# Designing an antibody Fv against a Vibrio glycosidase

Our target is a glycosidase from Vibrio: MINNKKALILALCSTALWGCQSTGKDVVLEPAAVPADLEAFMMACDNPDHNYREGVSKKFIYVSGAFTDSYWALHDDRLMQYKGNNVYQLVHEEHEGIFDIQFAKAGWTDVYIFENSRYWTPEVPSYMKRGGFAKPSTVEFKEPGKYVWSLKLDENGKEQYGMIAKCS

Our starting binder, with its heavy chain (HC) and light chain (LC) each numbered sequentially: VH: EVQLQQSGADLVKPGASVKLSCTASGFDFTDLGMHWVKQRPEQGLEWIGRIYPRIGITKYDPKFQGKATITTDTSSNTAYLQLSSLTSEDTAVYYCASGFPWSPPGMNYWGQGTSVTVSS VL: DIQMTQSPASLSASVGETVTITCRASGNIYDALAWYQQKQGKSPQLLVYSADKLFDGVPSRFSGSGSGTQYSLKINSLQPEDFGSYYCQHNFNNLSTFGGGTKLEIK

A model of the two together, with the target as the first chain:
Amino acid sequence: MINNKKALILALCSTALWGCQSTGKDVVLEPAAVPADLEAFMMACDNPDHNYREGVSKKFIYVSGAFTDSYWALHDDRLMQYKGNNVYQLVHEEHEGIFDIQFAKAGWTDVYIFENSRYWTPEVPSYMKRGGFAKPSTVEFKEPGKYVWSLKLDENGKEQYGMIAKCS
Amino acid sequence: EVQLQQSGADLVKPGASVKLSCTASGFDFTDLGMHWVKQRPEQGLEWIGRIYPRIGITKYDPKFQGKATITTDTSSNTAYLQLSSLTSEDTAVYYCASGFPWSPPGMNYWGQGTSVTVSS
Amino acid sequence: DIQMTQSPASLSASVGETVTITCRASGNIYDALAWYQQKQGKSPQLLVYSADKLFDGVPSRFSGSGSGTQYSLKINSLQPEDFGSYYCQHNFNNLSTFGGGTKLEIK
């Protein structure tokens, strides 16, 4: 399916040449082209849990970051749940602020970061890439509150899309 | 790339203390995890402990509790290992090593080692 | 406390042979395991992390495998520069422990 959001945003940013850069909160260089129904699913905070065995990941997946409560640990409070459609989600209360973050499987056997290594803005989907020894992604939460973190893997368990959205 | 430069060799007497240093360059020091590793002559590697400089949290192997103290000075990008109440069992090469807190299974940067000899 | 048992303690092999070194953990370490090489008189160097991920610049003749409590490092077609000592290390549950090491010598 052709992704109209990617084409539209690329056209809006193409005149800037060097991209829509800022000191880390205003810029999305290339949002992912995500089908509209999948994007809506990834933004939803009330998707029902599925058994992990139904998903493509053989290991638990966590949101990990420079959070004051868990400082990079793969902590049970940040264990993502399988939601079907090869989508993993975590709904979690976040503090206002700027945090370095990643998605990580148990043992750090696979680590995923947003393809753009600059600041990433919630509500905008991203292609994902492999992390690990690379510097993690940075996100800013402008408001405290409940957010949903989403990671979509493909049929082979390879990283596709990631997203963070505020819950209503 | 991260580079780790360690202080020079020490010859010390039993019962004394020694403080070894490890200066990091090539990366934001506060983003590292700094580890210390002991290797006695002709022996294997022993993990002593680690500090995360950004938050100041340490962790030690239980066998080094009370023997080793790990600290940092972020203004000089330096980690320290202090060893107290030295005995001949403390004669070893001491390595500093770094990894990232987001990738803790791998320590991918190592210092050259500091030889400590405890002799009467 | 999770203990690492590394075997064998020493191993003699010829250039061109394939060797396997094993580490057994006393409890599940969830693939939080690294392998290091230490050549005589030098600092250790990372080879493998997260059980089976090859560190950048490490030759592809090295490979890691395993899960749960049992892990292996395999070296295909040994080269003269591969002789030295090898260590596994876990970093699970806020502690880190090295295996006892394997000295790989020329036969």
């Amino acid at each position: 399916m052709i992704n109209n959001k990617k084409a539209l945003i690329l056209a809006l940013c193409s005149t800037a040449l060097w991209g829509c850069q800022s000191t880390g909160k205003d810029v999305v260089l290339e949002p992912a082209a995500v089908p509209a129904d999948l994007e809506a699913f990834m933004m939803a905070c009330d998707n029902p849990d599925h058994n992990y065995r139904e998903g493509v990941s053989k290991k638990f997946i966590y949101v990990s970051g420079a959070f004051t409560d868990s400082y990079w640990a793969l902590h049970d409070d940040r264990l993502m749940q399988y939601k079907g459609n090869n989508v993993y989600q975590l709904v979690h209360e976040e503090h206002e602020g700027i945090f370095d973050i990643q998605f990580a499987k148990a043992g750090w056997t696979d680590v995923y970061i947003f393809e753009n290594s600059r600041y990433w803005t919630p509500e905008v989907p991203s292609y994902m890439k492999r992390g690990g020894f690379a510097k993690p992604s940075t996100v800013e939460f402008k408001e405290p509150g409940k957010y949903v973190w989403s990671l979509k893997l493909d049929e082979n368990g390879k990283e596709q899309y990631g997203m963070i959205a505020k819950c209503s | 790339e991260v580079q780790l430069q360690q202080s020079g060799a020490d010859l010390v007497k039993p019962g004394a203390s020694v403080k070894l240093s490890c200066t990091a360059s090539g990366f934001d020091f506060t983003d590292l995890g700094m580890h210390w590793v002991k290797q006695r002559p002709e022996q294997g590697l022993e993990w002593i402990g680690r500090i995360y400089p950004r938050i100041g949290i340490t962790k030690y192997d239980p066998k080094f509790q009370g023997k080793a103290t790990i600290t940092t000075d972020t203004s000089s990008n330096t980690a320290y290992l202090q060893l107290s109440s030295l005995t001949s069992e403390d004669t070893a090469v001491y390595y500093c090593a770094s990894g990232f807190p987001w990738s803790p299974p791998g320590m991918n940067y190592w210092g050259q080692g500091t030889s400590v000899t405890v002799s009467s | 406390d999770i203990q690492m048992t590394q075997s064998p303690a020493s191993l003699s092999a010829s250039v061109g042979e394939t060797v396997t070194i094993t580490c057994r953990a006393s409890g599940n370490i969830y693939d939080a395991l690294a392998w290091y090489q230490q050549k005589q008189g030098k600092s250790p160097q990372l080879l493998v992390y997260s059980a089976d991920k090859l560190f950048d610049g490490v030759p592809s003749r090295f490979s890691g495998s395993g899960s749960g409590t049992q892990y292996s490092l395999k070296i295909n077609s040994l080269q003269p520069e591969d002789f030295g000592s090898y260590y596994c290390q876990h970093n699970f549950n806020n502690l880190s422990t090295f295996g006892g090491g394997t000295k790989l010598e020329i036969k």

All structures and effects on binding here are computed predictions, reasonable guesses rather than measurements.

## Around target Tyr71 and Phe133

Our first trial is HC R54M, HC I55F and LC Y49W: a large predicted regression from the starting design, which remains the parent sequence. Originally, HC Arg54 and Ile55 rest against target Tyr71, and LC Tyr49 against target Phe133. The variant cannot be placed reliably on the target, so we cannot tell which substitution does the damage.

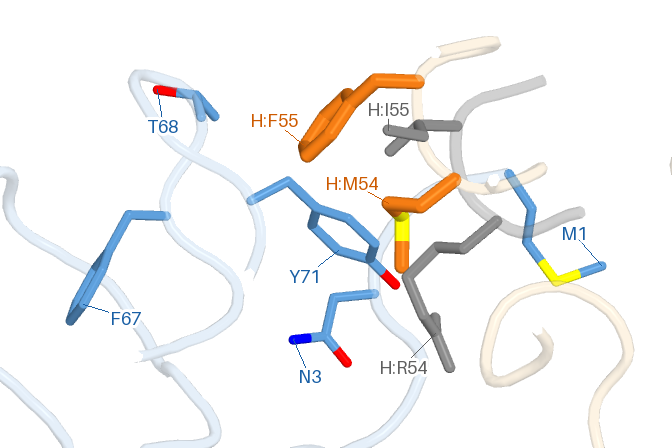
HC R54M and I55F with target Phe67, Thr68 and Tyr71; old side chains are gray, new ones orange and target residues blue. In every panel, a dashed line is a polar contact in that particular model; the text counts only contacts that most of the models share.

The short version for HC F100P with HC S103R: likely worse binding. HC Pro100 loses the phenylalanine's contact with target Phe133, while HC Arg103 lies against target Gly132 and Phe133, which the serine only grazes. The binder shifts, and HC Ile55 and Pro105 leave target Tyr71 and Trp108, respectively. A new salt bridge from HC Arg54 to target Asp100 apparently does not compensate.

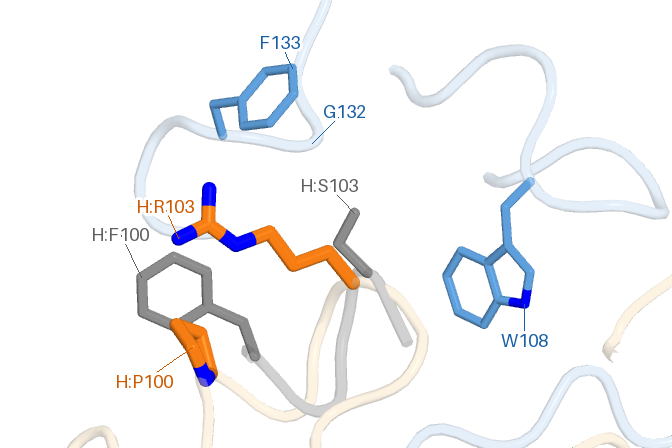
HC S103R and F100P with target Trp108, Gly132 and Phe133.

If we apply HC G106S, predicted binding stays about flat. The glycine just brushes target Phe133, and the serine finds no lasting partner. HC Trp102 gains a hydrogen bond to the backbone of target Phe133 without evident benefit, so the parent sequence stands.

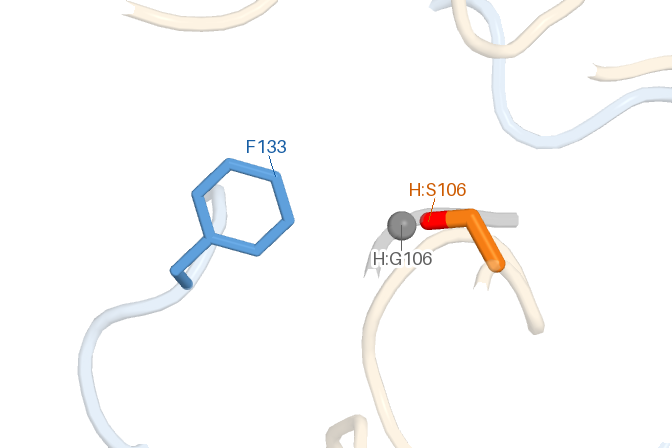
HC G106S with target Phe133.

## CDR-H3 and its surroundings

Next, HC R54I with HC W102M: a large predicted step down from the parent sequence. Look at what HC Trp102 does beforehand. It nestles against target Trp72 and Pro136, its side chain hydrogen-bonds to the backbone of target Gly132 and Ala134, and its own backbone bonds to target Gln102 and Trp108. Methionine has neither the broad ring nor its NH donor. That could explain why the variant has no dependable placement, although HC R54I may contribute.

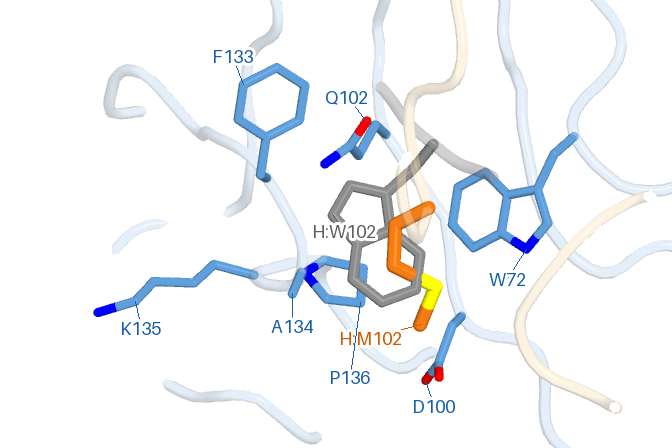
HC W102M with target Trp72, Gln102, Ala134 and Pro136.

In brief, for HC F100W, HC G106Q and LC D31I: much weaker binding is expected. Isoleucine cannot reproduce the salt bridge from LC Asp31 to target Lys59, and both HC substitutions add bulk near target Phe133. Lost charge pairing and crowding are both plausible, but the modelled complex is too uncertain to decide.

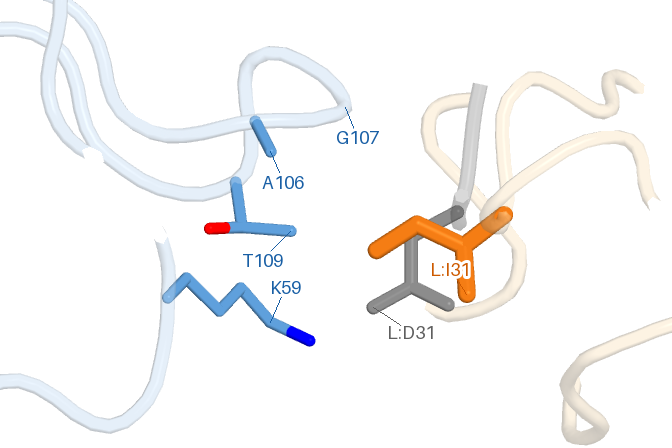
LC D31I with target Lys59, Ala106, Gly107 and Thr109.

If we make HC P101G and LC F55Y, predicted binding falls sharply. In the parent sequence, HC Pro101 meets target Tyr71 and Trp72, and LC Phe55 meets target Phe133. Glycine may loosen the loop, or the added hydroxyl may fit poorly; with no clear docking arrangement, both remain guesses.

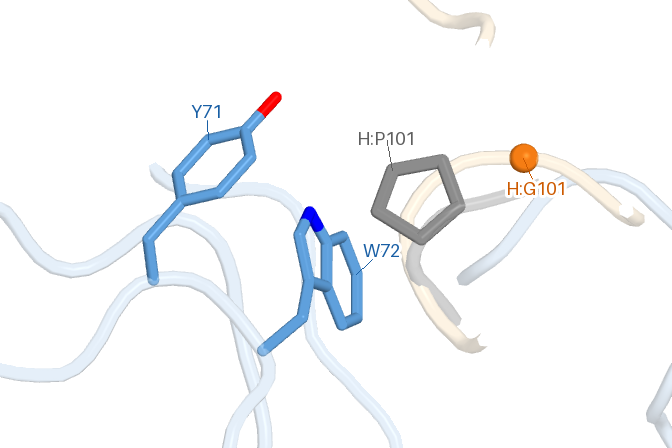
HC P101G, laid onto the parent sequence's pose, with target Tyr71 and Trp72.

Now HC I57L with HC S103F: a predicted improvement on the parent sequence. Neither residue at HC 57 holds a steady contact. But where HC Ser103 only skims the surface, phenylalanine settles against target Trp108, Val111, Gly132 and Phe133, although LC Ser50 loses some contact. Covering this largely nonpolar patch is the likeliest explanation, but the trial does not isolate it. Both substitutions carry forward.

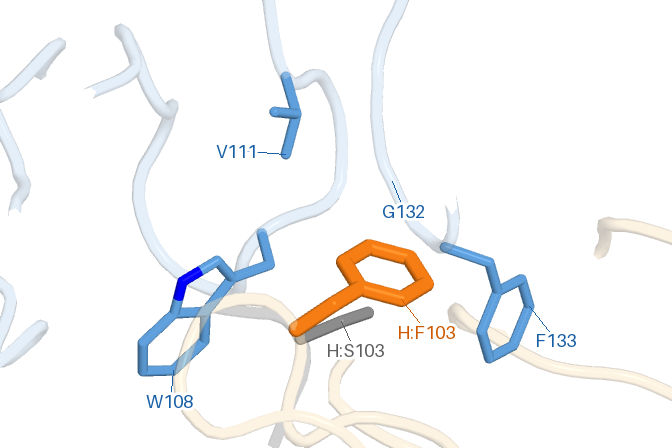
HC S103F with target Trp108, Val111, Gly132 and Phe133.

## The rim and the aromatic contacts

The short version for HC D28A with LC Y30I: likely no change in binding, and neither is kept. HC 28 has no stable partner either way, and LC Ile30 leans on target Ala106 as the tyrosine does. That contact seems not to need a ring.

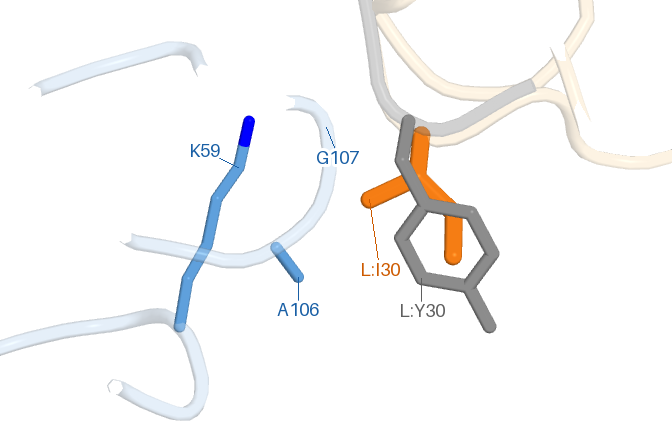
LC Y30I with target Lys59, Ala106 and Gly107.

If HC I55G and HC F100L go in, binding is predicted to go down. HC Leu100 still reaches target Phe133, but HC Gly55 has no side chain to offer target Tyr71. HC Leu57 takes up contact with that ring, perhaps an inadequate replacement, though we cannot separate the two substitutions.

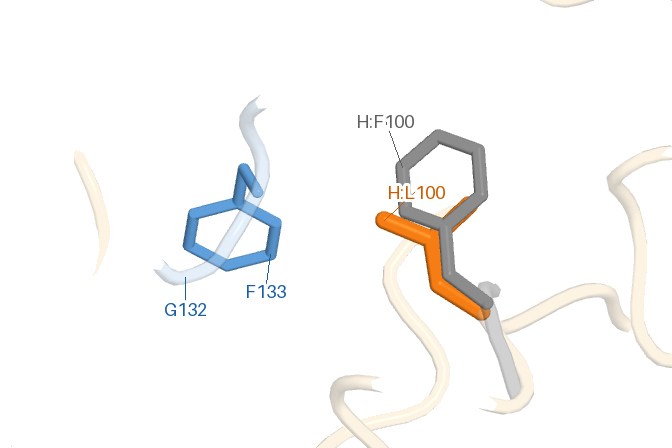
HC F100L with target Gly132 and Phe133.

Here is HC P101A alone: a predicted gain, and it joins the parent sequence. Proline presses against target Tyr71 and Trp72, whereas alanine hardly reaches them. Next door, HC Trp102 gains packing against target Ala134 and gives up its backbone hydrogen bond to target Trp108. Perhaps alanine lets the loop settle more comfortably, but the contacts alone do not explain the gain.

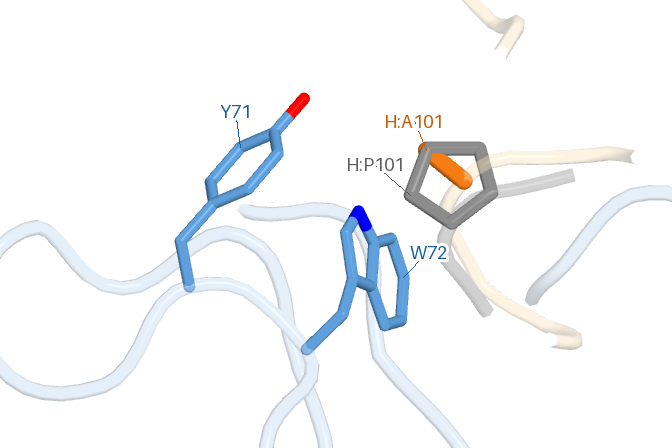
HC P101A with target Tyr71 and Trp72.

The summary for HC L57I, HC F103D and LC F55Y: far worse predicted binding. HC Asp103 touches target Phe133 and hydrogen-bonds to its backbone, but abandons target Trp108, Val111 and Gly132. HC Phe100 and Trp102 lose contacts too. Meanwhile, LC Tyr55 stays against target Phe133, and HC 57 loses only a glancing touch on target Tyr71. Our main suspect is therefore the charge replacing a ring on a nonpolar patch.

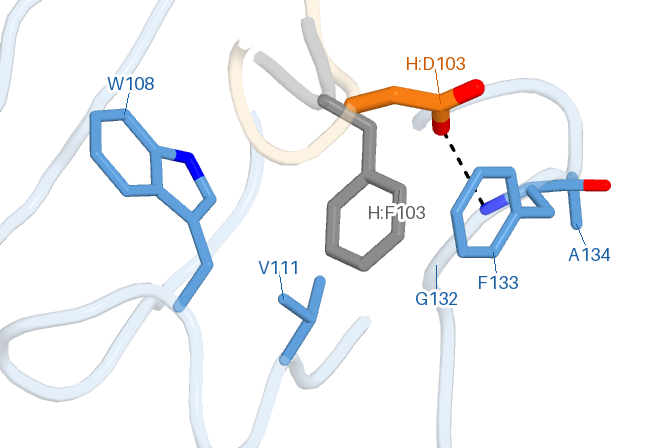
HC F103D with target Trp108, Val111, Gly132 and Phe133.

If we introduce HC G33S, HC R54K and LC N91F, predicted binding goes up, and all three enter the parent sequence. HC 33 still makes no steady contact. HC Lys54 grazes target Tyr71, as arginine does, and now target Asp100 too; LC Phe91, like asparagine, only brushes target Trp108. Elsewhere, LC Ala32 closes onto target Trp108, while HC Asp31 approaches the like charge of target Asp100. These mixed changes offer no clear cause.

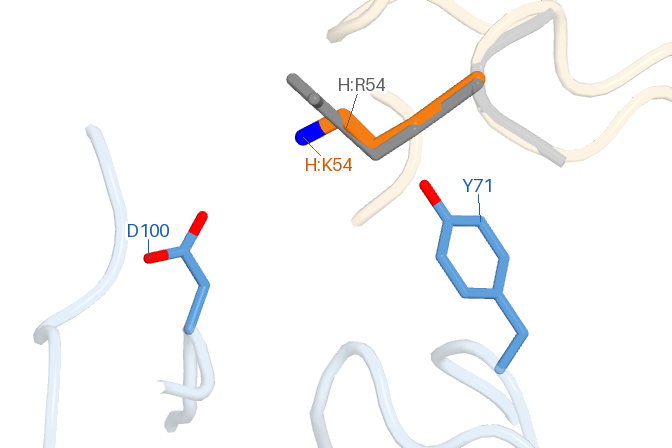
HC R54K with target Tyr71 and Asp100.

## The light chain and neighbouring CDR-H3

Now take LC Y49D: a large predicted regression from the parent sequence. This framework tyrosine lies against target Phe133, which aspartate scarcely reaches, and LC Ala32 also loses target Trp108. Here a single substitution is responsible, presumably because a short, charged side chain cannot replace packing between rings.

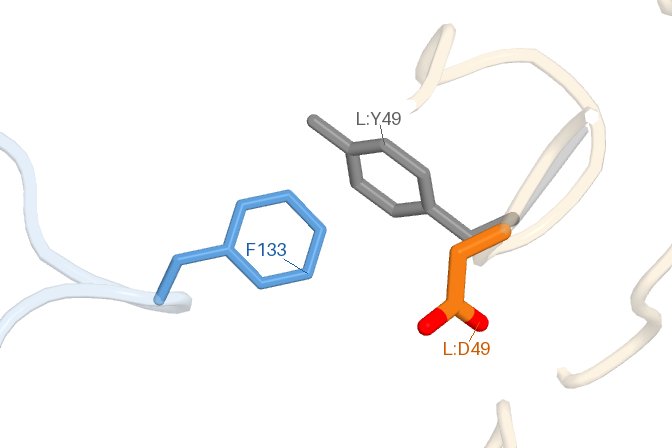
LC Y49D with target Phe133.

The short version for LC N94D: binding is expected to stay about the same. Asparagine makes only passing contact with target Ala73, and aspartate has no regular partner, so the charge probably stays in solvent. The parent sequence is unchanged.

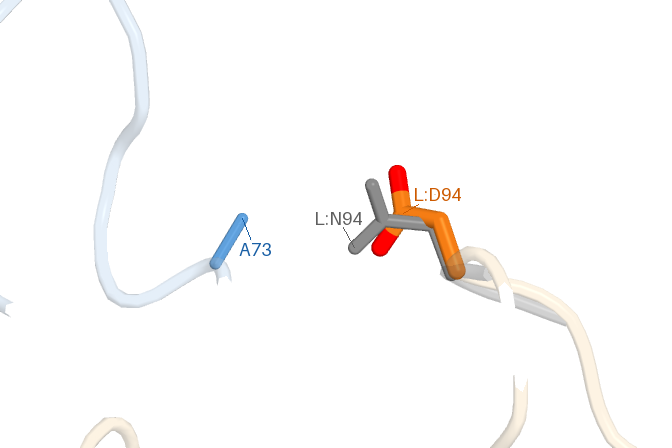
LC N94D with target Ala73.

If we apply HC F100P by itself, predicted binding stays roughly level, and phenylalanine is retained. Proline keeps the contact with target Phe133, so an aromatic ring seems optional here. This suggests that the earlier loss alongside HC S103R reflects the arginine or the different parent sequence.

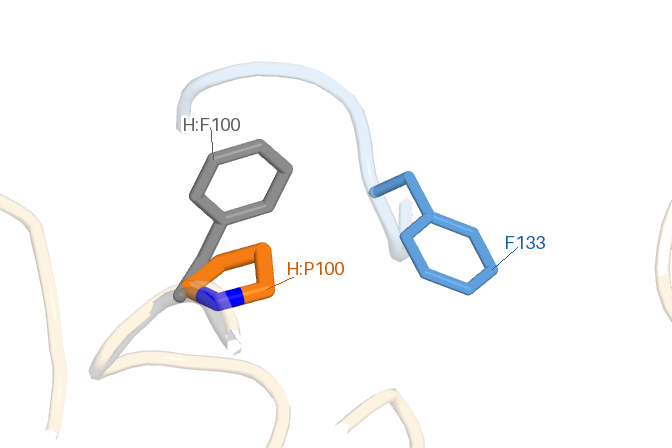
HC F100P with target Phe133.

Consider LC S50D: a steep predicted drop from the parent sequence. Serine hydrogen-bonds to the backbone of target Gly107 and Trp108 and sits against target Thr109. Aspartate keeps only the packing, and the backbone bond between LC Tyr30 and target Gly107 also disappears. A plausible reading is that this spot suits a small hydroxyl, which can donate a hydrogen bond where a carboxylate cannot.

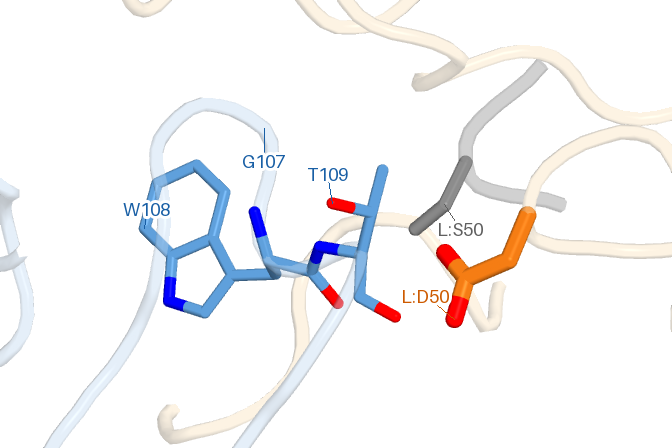
LC S50D with target Gly107, Trp108 and Thr109.

## The whole interface

The best design overall carries HC G33S, R54K, I57L, P101A and S103F with LC N91F, and is predicted to bind far better than the start.

Here is its sequence: VH: EVQLQQSGADLVKPGASVKLSCTASGFDFTDLSMHWVKQRPEQGLEWIGRIYPKIGLTKYDPKFQGKATITTDTSSNTAYLQLSSLTSEDTAVYYCASGFAWFPPGMNYWGQGTSVTVSS VL: DIQMTQSPASLSASVGETVTITCRASGNIYDALAWYQQKQGKSPQLLVYSADKLFDGVPSRFSGSGSGTQYSLKINSLQPEDFGSYYCQHFFNNLSTFGGGTKLEIK

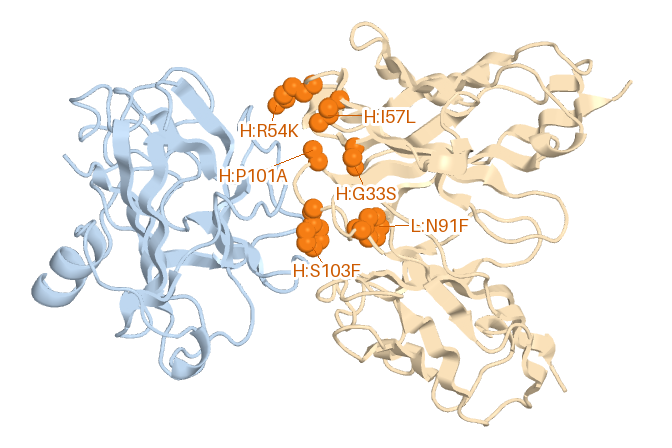
The final complex, with the target pale blue, the binder pale orange and side chains that differ from the start as orange spheres.

So what does this target want? The predictions favor nonpolar cover for its exposed rings, centred on CDR-H3. That means tryptophan at HC 102, combining packing against target Trp72 and Pro136 with hydrogen bonds, and phenylalanine at HC 103, spanning target Trp108 and Phe133, although neither position is varied alone. HC Pro104 and Pro105 add cover on target Trp108, HC Tyr52 and Ile55 meet target Tyr71, and alanine is preferred to proline at HC 101.

On the light chain, the predictions favor an aromatic residue at LC 49 and a small hydrogen-bond donor at LC 50, with LC Asp31 retained opposite target Lys59. There is some latitude at HC 100, LC 30 and LC 94. They disfavor aspartate at LC 49 or LC 50 and, less certainly, either charge at HC 103 or glycine at HC 55 or HC 101.